Substitutions in a nanobody designed against a dinitrogenase iron-molybdenum cofactor biosynthesis domain-containing protein

The target is a dinitrogenase iron-molybdenum cofactor biosynthesis domain-containing protein from Methanobacteriaceae.

Target sequence: MKIAVASSDQINTDHFGRARGFAIYQWNGDEVEFIEYMENNINPEEKHQWQEGLNILGDCEVIIASQAGMKAKYGIKKANLKLVEDEGTIEEVLERFIKHEKFMSKL

Starting nanobody (VHH), numbered sequentially along the chain: QVQLQESGGGLVQPGGSLRLSCAASGSDFSRYAMGWYRQPPGKQREWVATITSFGGPIYADSVKGRFAISRDNAKNTVYLQMNDLKPEDTAVYYCNARRSREDSWGQGTQVTVSS

The predicted pose of the binder on its target:
């Protein structure tokens, strides 16, 4: 599964709609691997840029961000993607996510 | 990498409909997000619609409610149903397949909306 983490500094999570980009990870059920950092397309003249941000994440099953606006949450759901709102370093939020997923797979 | 070939473009009157198809060759089609972009005369290419690898559509505001994107993973094909076409929809339409850093483009199909 691919996981996108909204981040502006590639260290901490950021707001989905305002992040400079997304750190992309591959989760294989055992280990997570960094794939790339995808910069968000920025148009500072436009509001509601979340559609174009979401557009570049179309192969990511899970999106982790510190928060997201209500329209973006709805759009993520309509896109059949999962949003996890969590704040911390990328390492911390990935560790929490993977621990949760491993626990749920055993039920 | 996938290879993409668009079809279904043509000349249509305002208010008419067209259905674009994009056939993909290569493996792992179901893992790609598929998209449509268009380049109007004298303008830059603009995003139109995306269907995620999980089947969820996303639309640009300018086409929402008029266009419908869909995919058939068994046929390695993505579709764009375009309804209520307007002169401003005139463009070359490009199919796109995206997977992480992989970004593949078709050669485009011309759509002309004119009386």
């Amino acid at each position: 599964m691919k996981i996108a983490v909204a981040s502006s500094d590639q260290i901490n999570t950021d707001h989905f709609g305002r992040a400079r980009g997304f750190a992309i990870y591959q989760w294989n059920g055992d280990e997570v691997e960094f794939i790339e950092y995808m910069e968000n397309n920025i148009n500072p003249e436009e509001k509601h840029q979340w559609q174009e941000g979401l557009n570049i994440l179309g192969d990511c099953e899970v999106i982790i961000a510190s928060q997201a606006g209500m329209k973006a949450k709805y759009g993520i759901k309509k896109a059949n993607l999962k949003l996890v709102e969590d704040e911390g370093t990328i390492e911390e939020v990935l560790e929490r996510f993977i621990k949760h997923e491993k626990f749920m797979s055993k039920l | 990498q996938v290879q993409l070939q668009e079809s279904g473009g043509g000349l249509v009157q305002p208010g008419g409909s067209l259905r674009l198809s994009c056939a993909a060759s290569g493996s792992d089609f179901s893992r790609y997000a598929m998209g449509w972009y268009r380049q109007p005369p004298g303008k830059q290419r603009e995003w139109v619609a995306t269907i995620t690898s999980f089947g969820g559509p996303i639309y640009a505001d300018s086409v929402k409610g008029r266009f419908a994107i869909s995919r058939d993973n068994a046929k390695n094909t993505v579709y764009l149903q375009m309804n209520d076409l307007k002169p401003e929809d005139t463009a070359v339409y490009y199919c796109n397949a995206r997977r992480s850093r992989e970004d593949s483009w078709g050669q485009g199909t011309q759509v002309t909306v004119s009386s």

All structures and effects on binding described here come from computation, not from measurement.

(1) A33->N, in the nanobody's CDR1, is predicted to weaken binding greatly. The alanine rests against target G58, whereas the mutant cannot be placed reliably on the target. Glycine lets a neighbor come very close to the backbone, so this spot probably has too little room for a larger, polar amide. A33 stays.

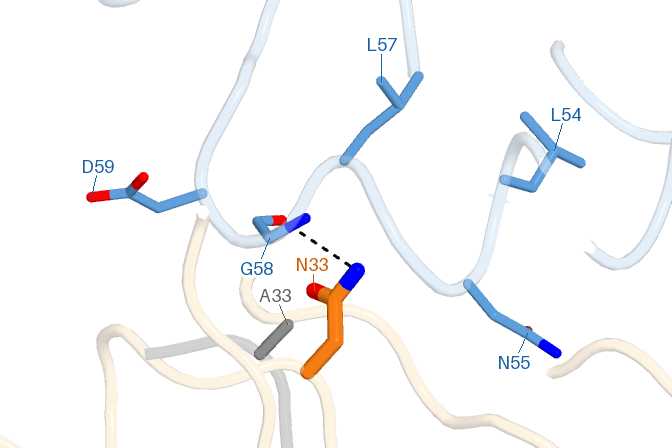
A33->N near target L54, N55, G58 and D59, with the old side chain in gray, the new one in orange and target residues in blue. Each close-up shows one of several predicted models, with close polar atoms joined by dashes; the description keeps to bonds found in a majority of the models.

(2) S100->R, in CDR3, is disfavored by the calculation. Both residues hydrogen-bond through their backbone to target D59, and the arginine also lies against target K2. Bringing positive charges together may cost more than the added contact returns, and the serine is kept.

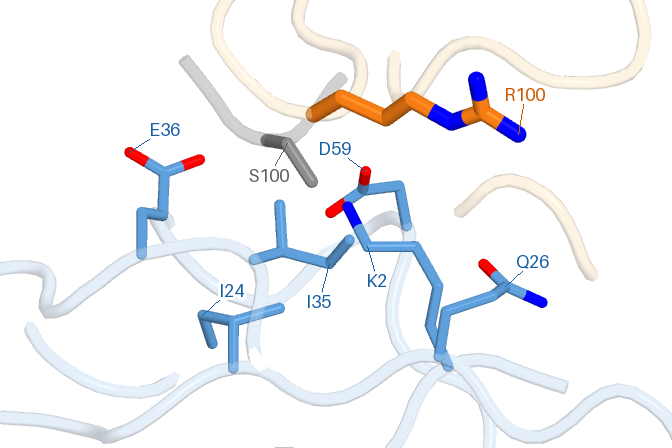
S100->R with target K2, I35, E36 and D59.

(3) Y59->F, in CDR2, is predicted to strengthen binding. The ring only grazes target Q51, with or without its hydroxyl, so the contacts do not explain the gain. This mutant becomes the best design so far.

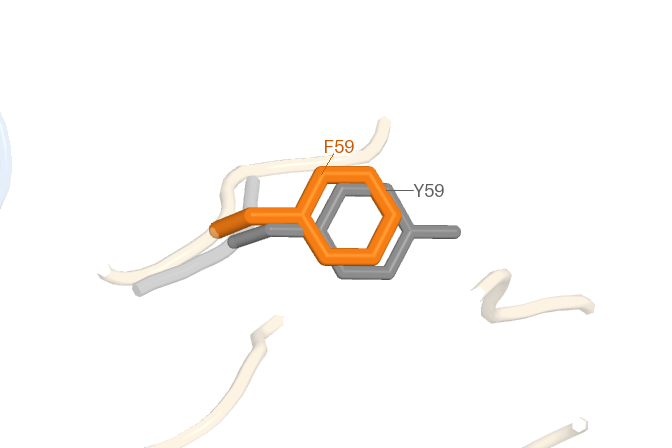
Y59->F, with no target residue near enough to be drawn.

(4) S53->D, in CDR2, is a large predicted loss and is discarded. The serine hydrogen-bonds to the backbone of target G58 through both its own backbone and its hydroxyl, while the mutant yields no dependable complex. Aspartate cannot replace the hydroxyl as a donor, and its charge is probably unwelcome beside a backbone carbonyl.

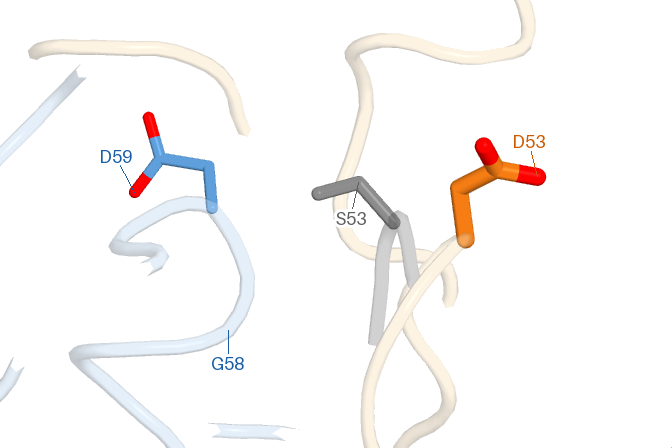
S53->D overlaid on the earlier design's pose, with target G58 and D59.

(5) R101->Y, in CDR3, is predicted to be harmless but no real help. The arginine forms a salt bridge and a backbone hydrogen bond with target E36. Tyrosine gives these up, but packs against target I35 and E36 and bonds to the I35 backbone, while nanobody I58 picks up target Q51. The exchange appears to be even, and the substitution is not adopted.

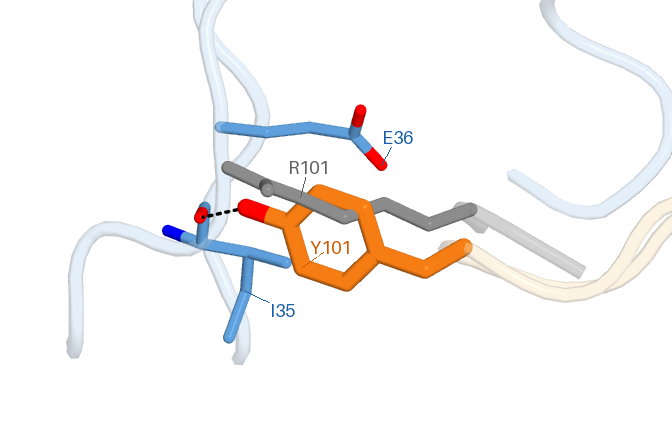
R101->Y beside target I35 and E36.

(6) S53->Y is expected to reduce affinity sharply. No credible binding mode is found once the serine that bonds to target G58 is replaced. Tyrosine has a hydroxyl too, but carries it at the far end of a bulky ring. Together with the aspartate mutant, this suggests a need for a short hydrogen-bond donor, and S53 remains.

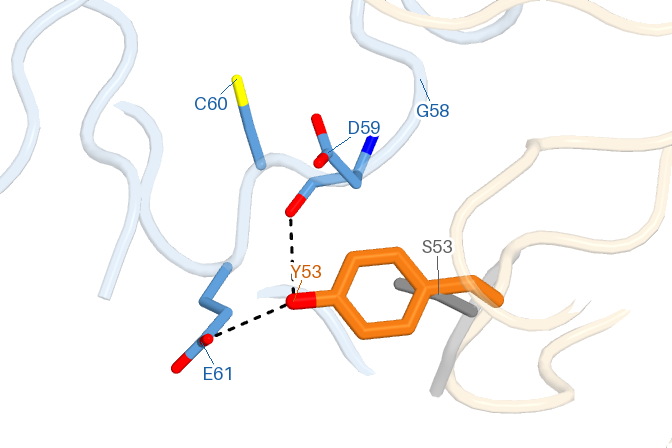
S53->Y with target G58, D59, C60 and E61.

(7) I58->P, in CDR2, is strongly disfavored by the calculation and is dropped. The isoleucine covers a hydrophobic patch formed by L54 and A79 on the target's helices, and the mutant's placement is uncertain. Proline probably cannot span that patch and may also distort the nanobody backbone.

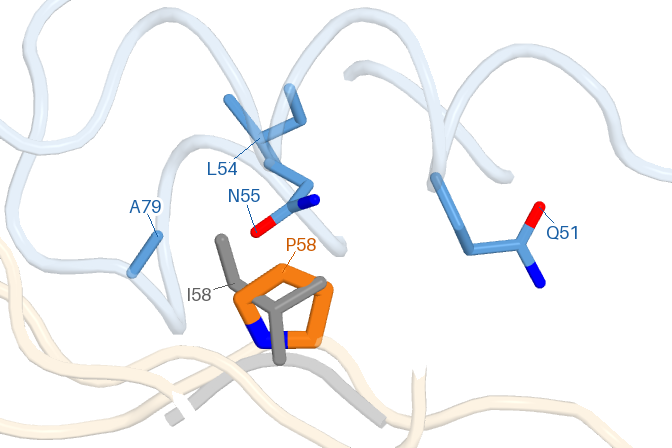
I58->P superposed on the earlier design's pose, with target Q51, L54, N55 and A79.

(8) G56->L, in CDR2, is predicted to be very harmful. The glycine lies at the edge of contact with target K78, A79 and N80, and with leucine there is no trustworthy model of the complex. The loop may lack room for a side chain here, or may need a backbone shape that glycine adopts most easily. G56 is retained.

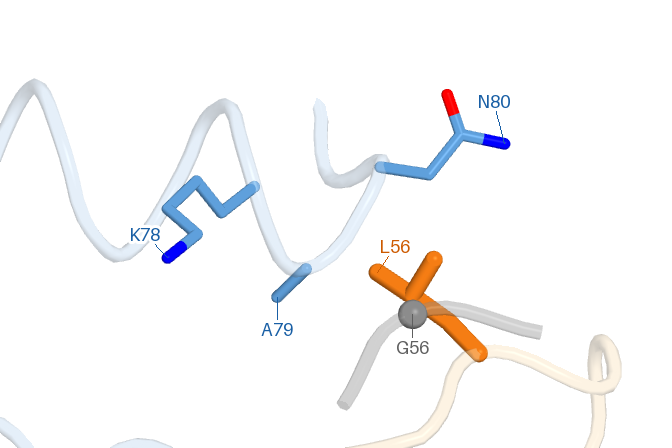
G56->L next to target K78, A79 and N80.

(9) G56->Q is predicted to weaken binding severely and is set aside. Where glycine skims target K78 to N80, glutamine leaves the nanobody without a well-defined position. A polar side chain fares as poorly as a hydrophobic one, which points to size or backbone geometry rather than polarity.

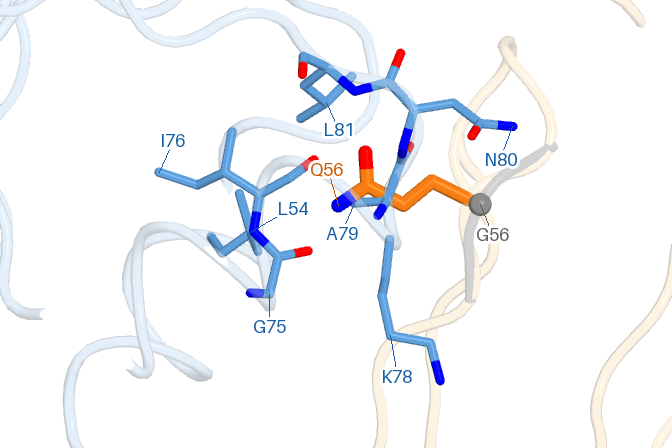
G56->Q overlaid on the earlier design's pose, with target K78, A79, N80 and L81.

(10) S100->N leaves predicted binding essentially unchanged. The backbone hydrogen bond to target D59 persists, and the amide bonds to target K2. A neutral polar residue seems better tolerated beside this lysine than arginine is, but it brings no clear advantage, so the best design so far keeps S100.

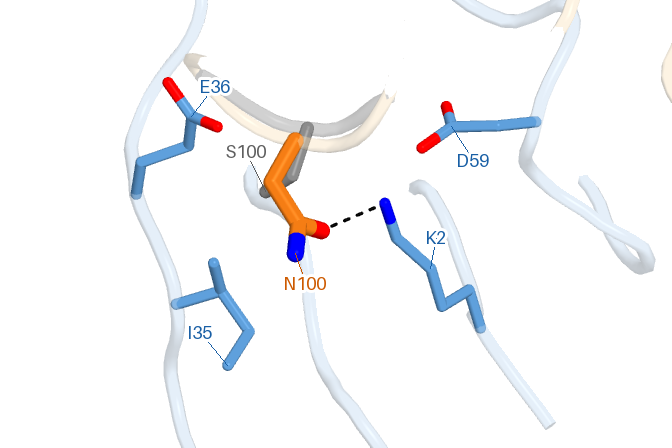
S100->N among target K2, I35, E36 and D59.

(11) R99->Y, in CDR3, is expected to enhance affinity. The arginine hardly reaches target K2 and D59, whereas the tyrosine packs against both, and nanobody I58 gains contact with target Q51. A neutral ring plausibly gives the lysine chain a surface to rest on while removing a like charge from its vicinity. Y99 joins F59 in the best design so far.

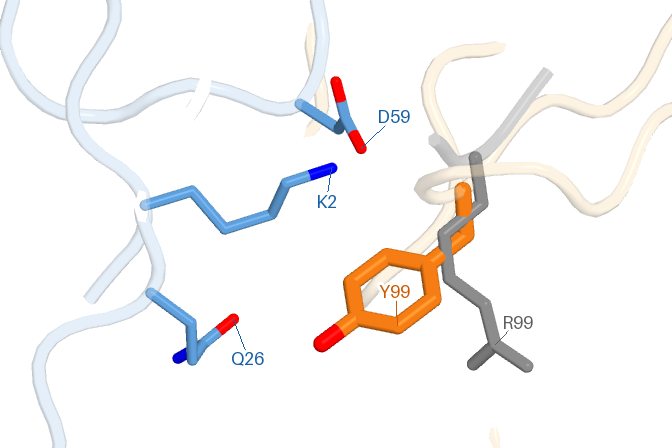
R99->Y with target K2, Q26 and D59.

(12) T50->Y, in CDR2, gives a large predicted loss. The threonine hydrogen-bonds to target N55, a helix residue also held by nanobody framework residues Y37 and W47. The mutant has no reliable bound arrangement, possibly because a large ring crowds this closely fitted polar cluster. T50 stays.

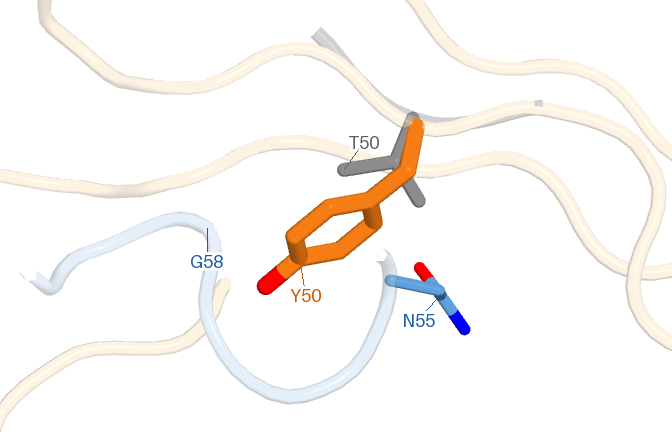
T50->Y superposed on the earlier design's pose, with target N55 and G58.

(13) R31->F, in CDR1, is heavily disfavored by the calculation and is not kept. The arginine makes only marginal contact with target D59, yet the mutant cannot be positioned with any certainty. The contacts do not account for so large an effect, although a lost long-range attraction to the acidic target surface could contribute.

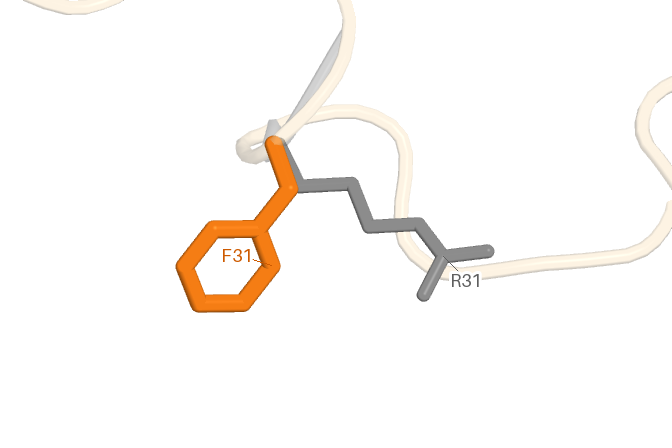
R31->F overlaid on the earlier design's pose, with no target residue close enough to be drawn.

(14) R101->P is predicted to be helpful. In the best design so far, the arginine only brushes target E36, so there is no longer a salt bridge to lose. Proline sits against the hydrophobic target I35, while nanobody A33 gains contact with target D59 and nanobody R98 with target M38. Nanobody S100 now bonds to target K2 through its backbone instead of its side chain, and nanobody Y99 loses its packing against target D59. These shifts suggest that proline settles CDR3 into a better-fitting shape. P101 is carried forward with F59 and Y99.

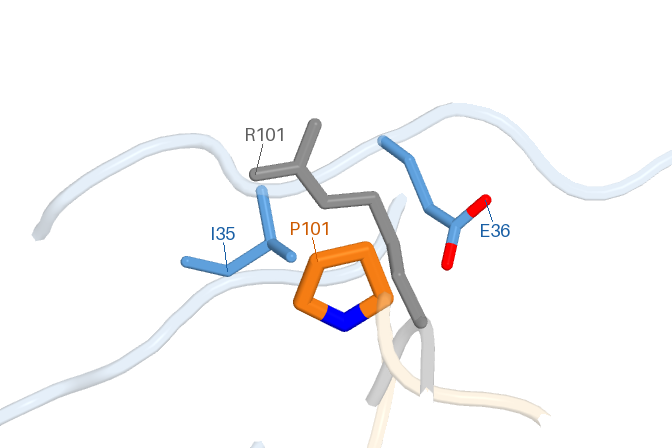
R101->P beside target I35 and E36.

(15) I58->T is expected to reduce affinity greatly and is rejected. The isoleucine now lies across target Q51, L54 and A79, and no convincing complex emerges with threonine. Threonine keeps the branched shape but is shorter and polar. As with proline, poorer hydrophobic coverage is a likely cause.

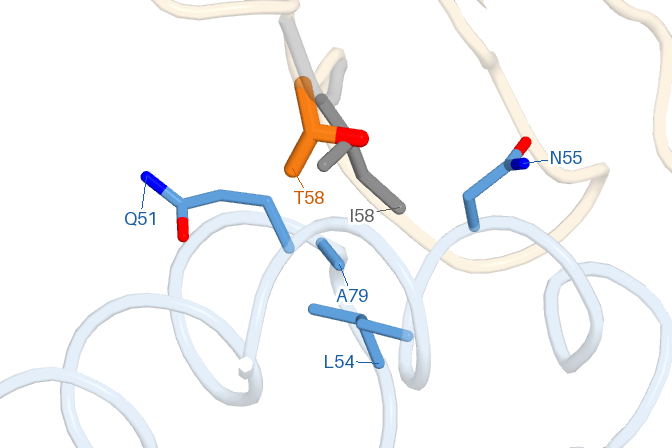
I58->T superposed on the earlier design's pose, with target Q51, L54, N55 and A79.

(16) G56->F is another large predicted loss. The glycine's light touch on target K78, A79 and N80 gives way to an ill-defined binding mode. Aliphatic, polar and aromatic replacements all behave alike, supporting the inference that the loop needs glycine's small size or backbone freedom. G56 remains.

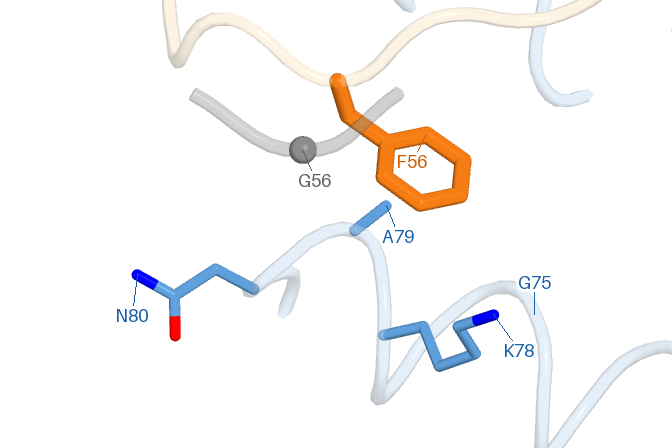
G56->F with target G75, K78, A79 and N80.

(17) G55->R, in CDR2, is predicted to be highly harmful and is discarded. The glycine scarcely meets target N80, and the mutant has no dependable placement. With so little direct contact to lose, crowding or a disturbed CDR2 turn is a plausible cause, though this mutant cannot separate those effects from that of the added charge.

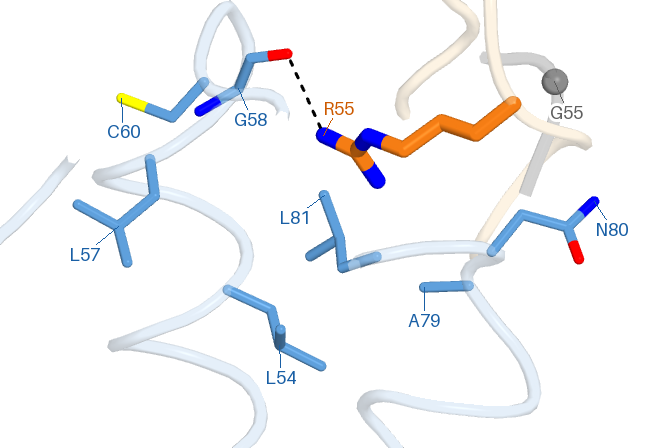
G55->R near target L54, G58, A79, N80 and L81.

(18) F54->I, in CDR2, is predicted to weaken binding drastically. The phenylalanine lies against target E61, N80 and L81, and its backbone hydrogen-bonds to that N80. With isoleucine, the complex cannot be modelled reliably. Hydrophobicity alone seems insufficient, and the reach and flat face of the ring may be what suits this surface. F54 is kept.

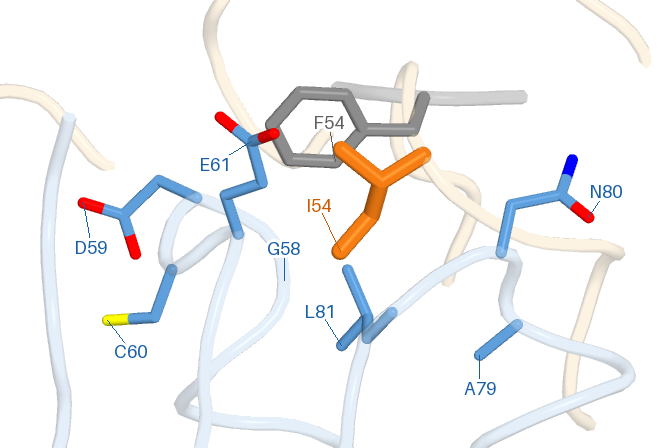
F54->I overlaid on the earlier design's pose, with target C60, E61, N80 and L81.

The best design overall combines Y59->F, R99->Y and R101->P. It is predicted to bind far better than the starting nanobody, and its interface is modelled with confidence.

Final nanobody: QVQLQESGGGLVQPGGSLRLSCAASGSDFSRYAMGWYRQPPGKQREWVATITSFGGPIFADSVKGRFAISRDNAKNTVYLQMNDLKPEDTAVYYCNARYSPEDSWGQGTQVTVSS

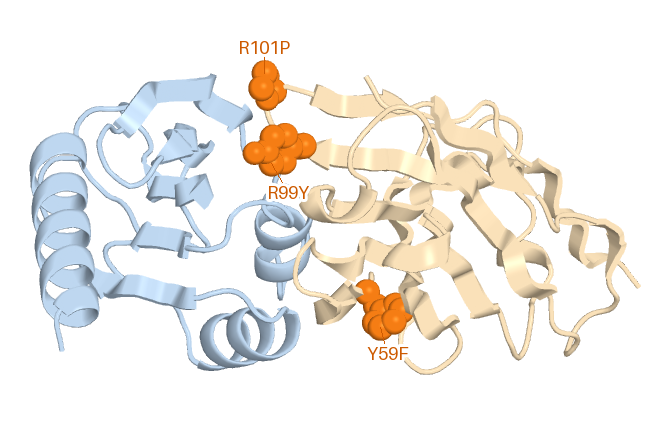
The whole final complex, with the target in pale blue, the nanobody in pale orange and the side chains that differ from the start as orange spheres.

Against this target, the predictions favor preserving a closely fitted core built around CDR2. Nanobody S53 supplies a short hydroxyl for the backbone of target G58, F54 an aromatic ring for target E61, N80 and L81, and I58 a sizeable hydrophobic side chain for target Q51, L54 and A79. The small polar T50 bonds to target N55. Nanobody Y37 and W47 also hold target N55, T52 engages target G58, A79 and L81, and D61 bonds to target Q51, although no mutant tests these positions.

The predicted gains lie around that core. In CDR3, the calculation favors a neutral aromatic residue at 99 against target K2 and proline at 101 against target I35, and it accepts a small, neutral polar residue at 100. It also prefers phenylalanine to tyrosine at nanobody position 59, and arginine to phenylalanine at 31, for reasons the contacts leave open. The predictions argue against enlarging nanobody A33, T50 or S53, adding side chains at G55 or G56, shrinking F54 or I58, and placing a positive charge beside target K2.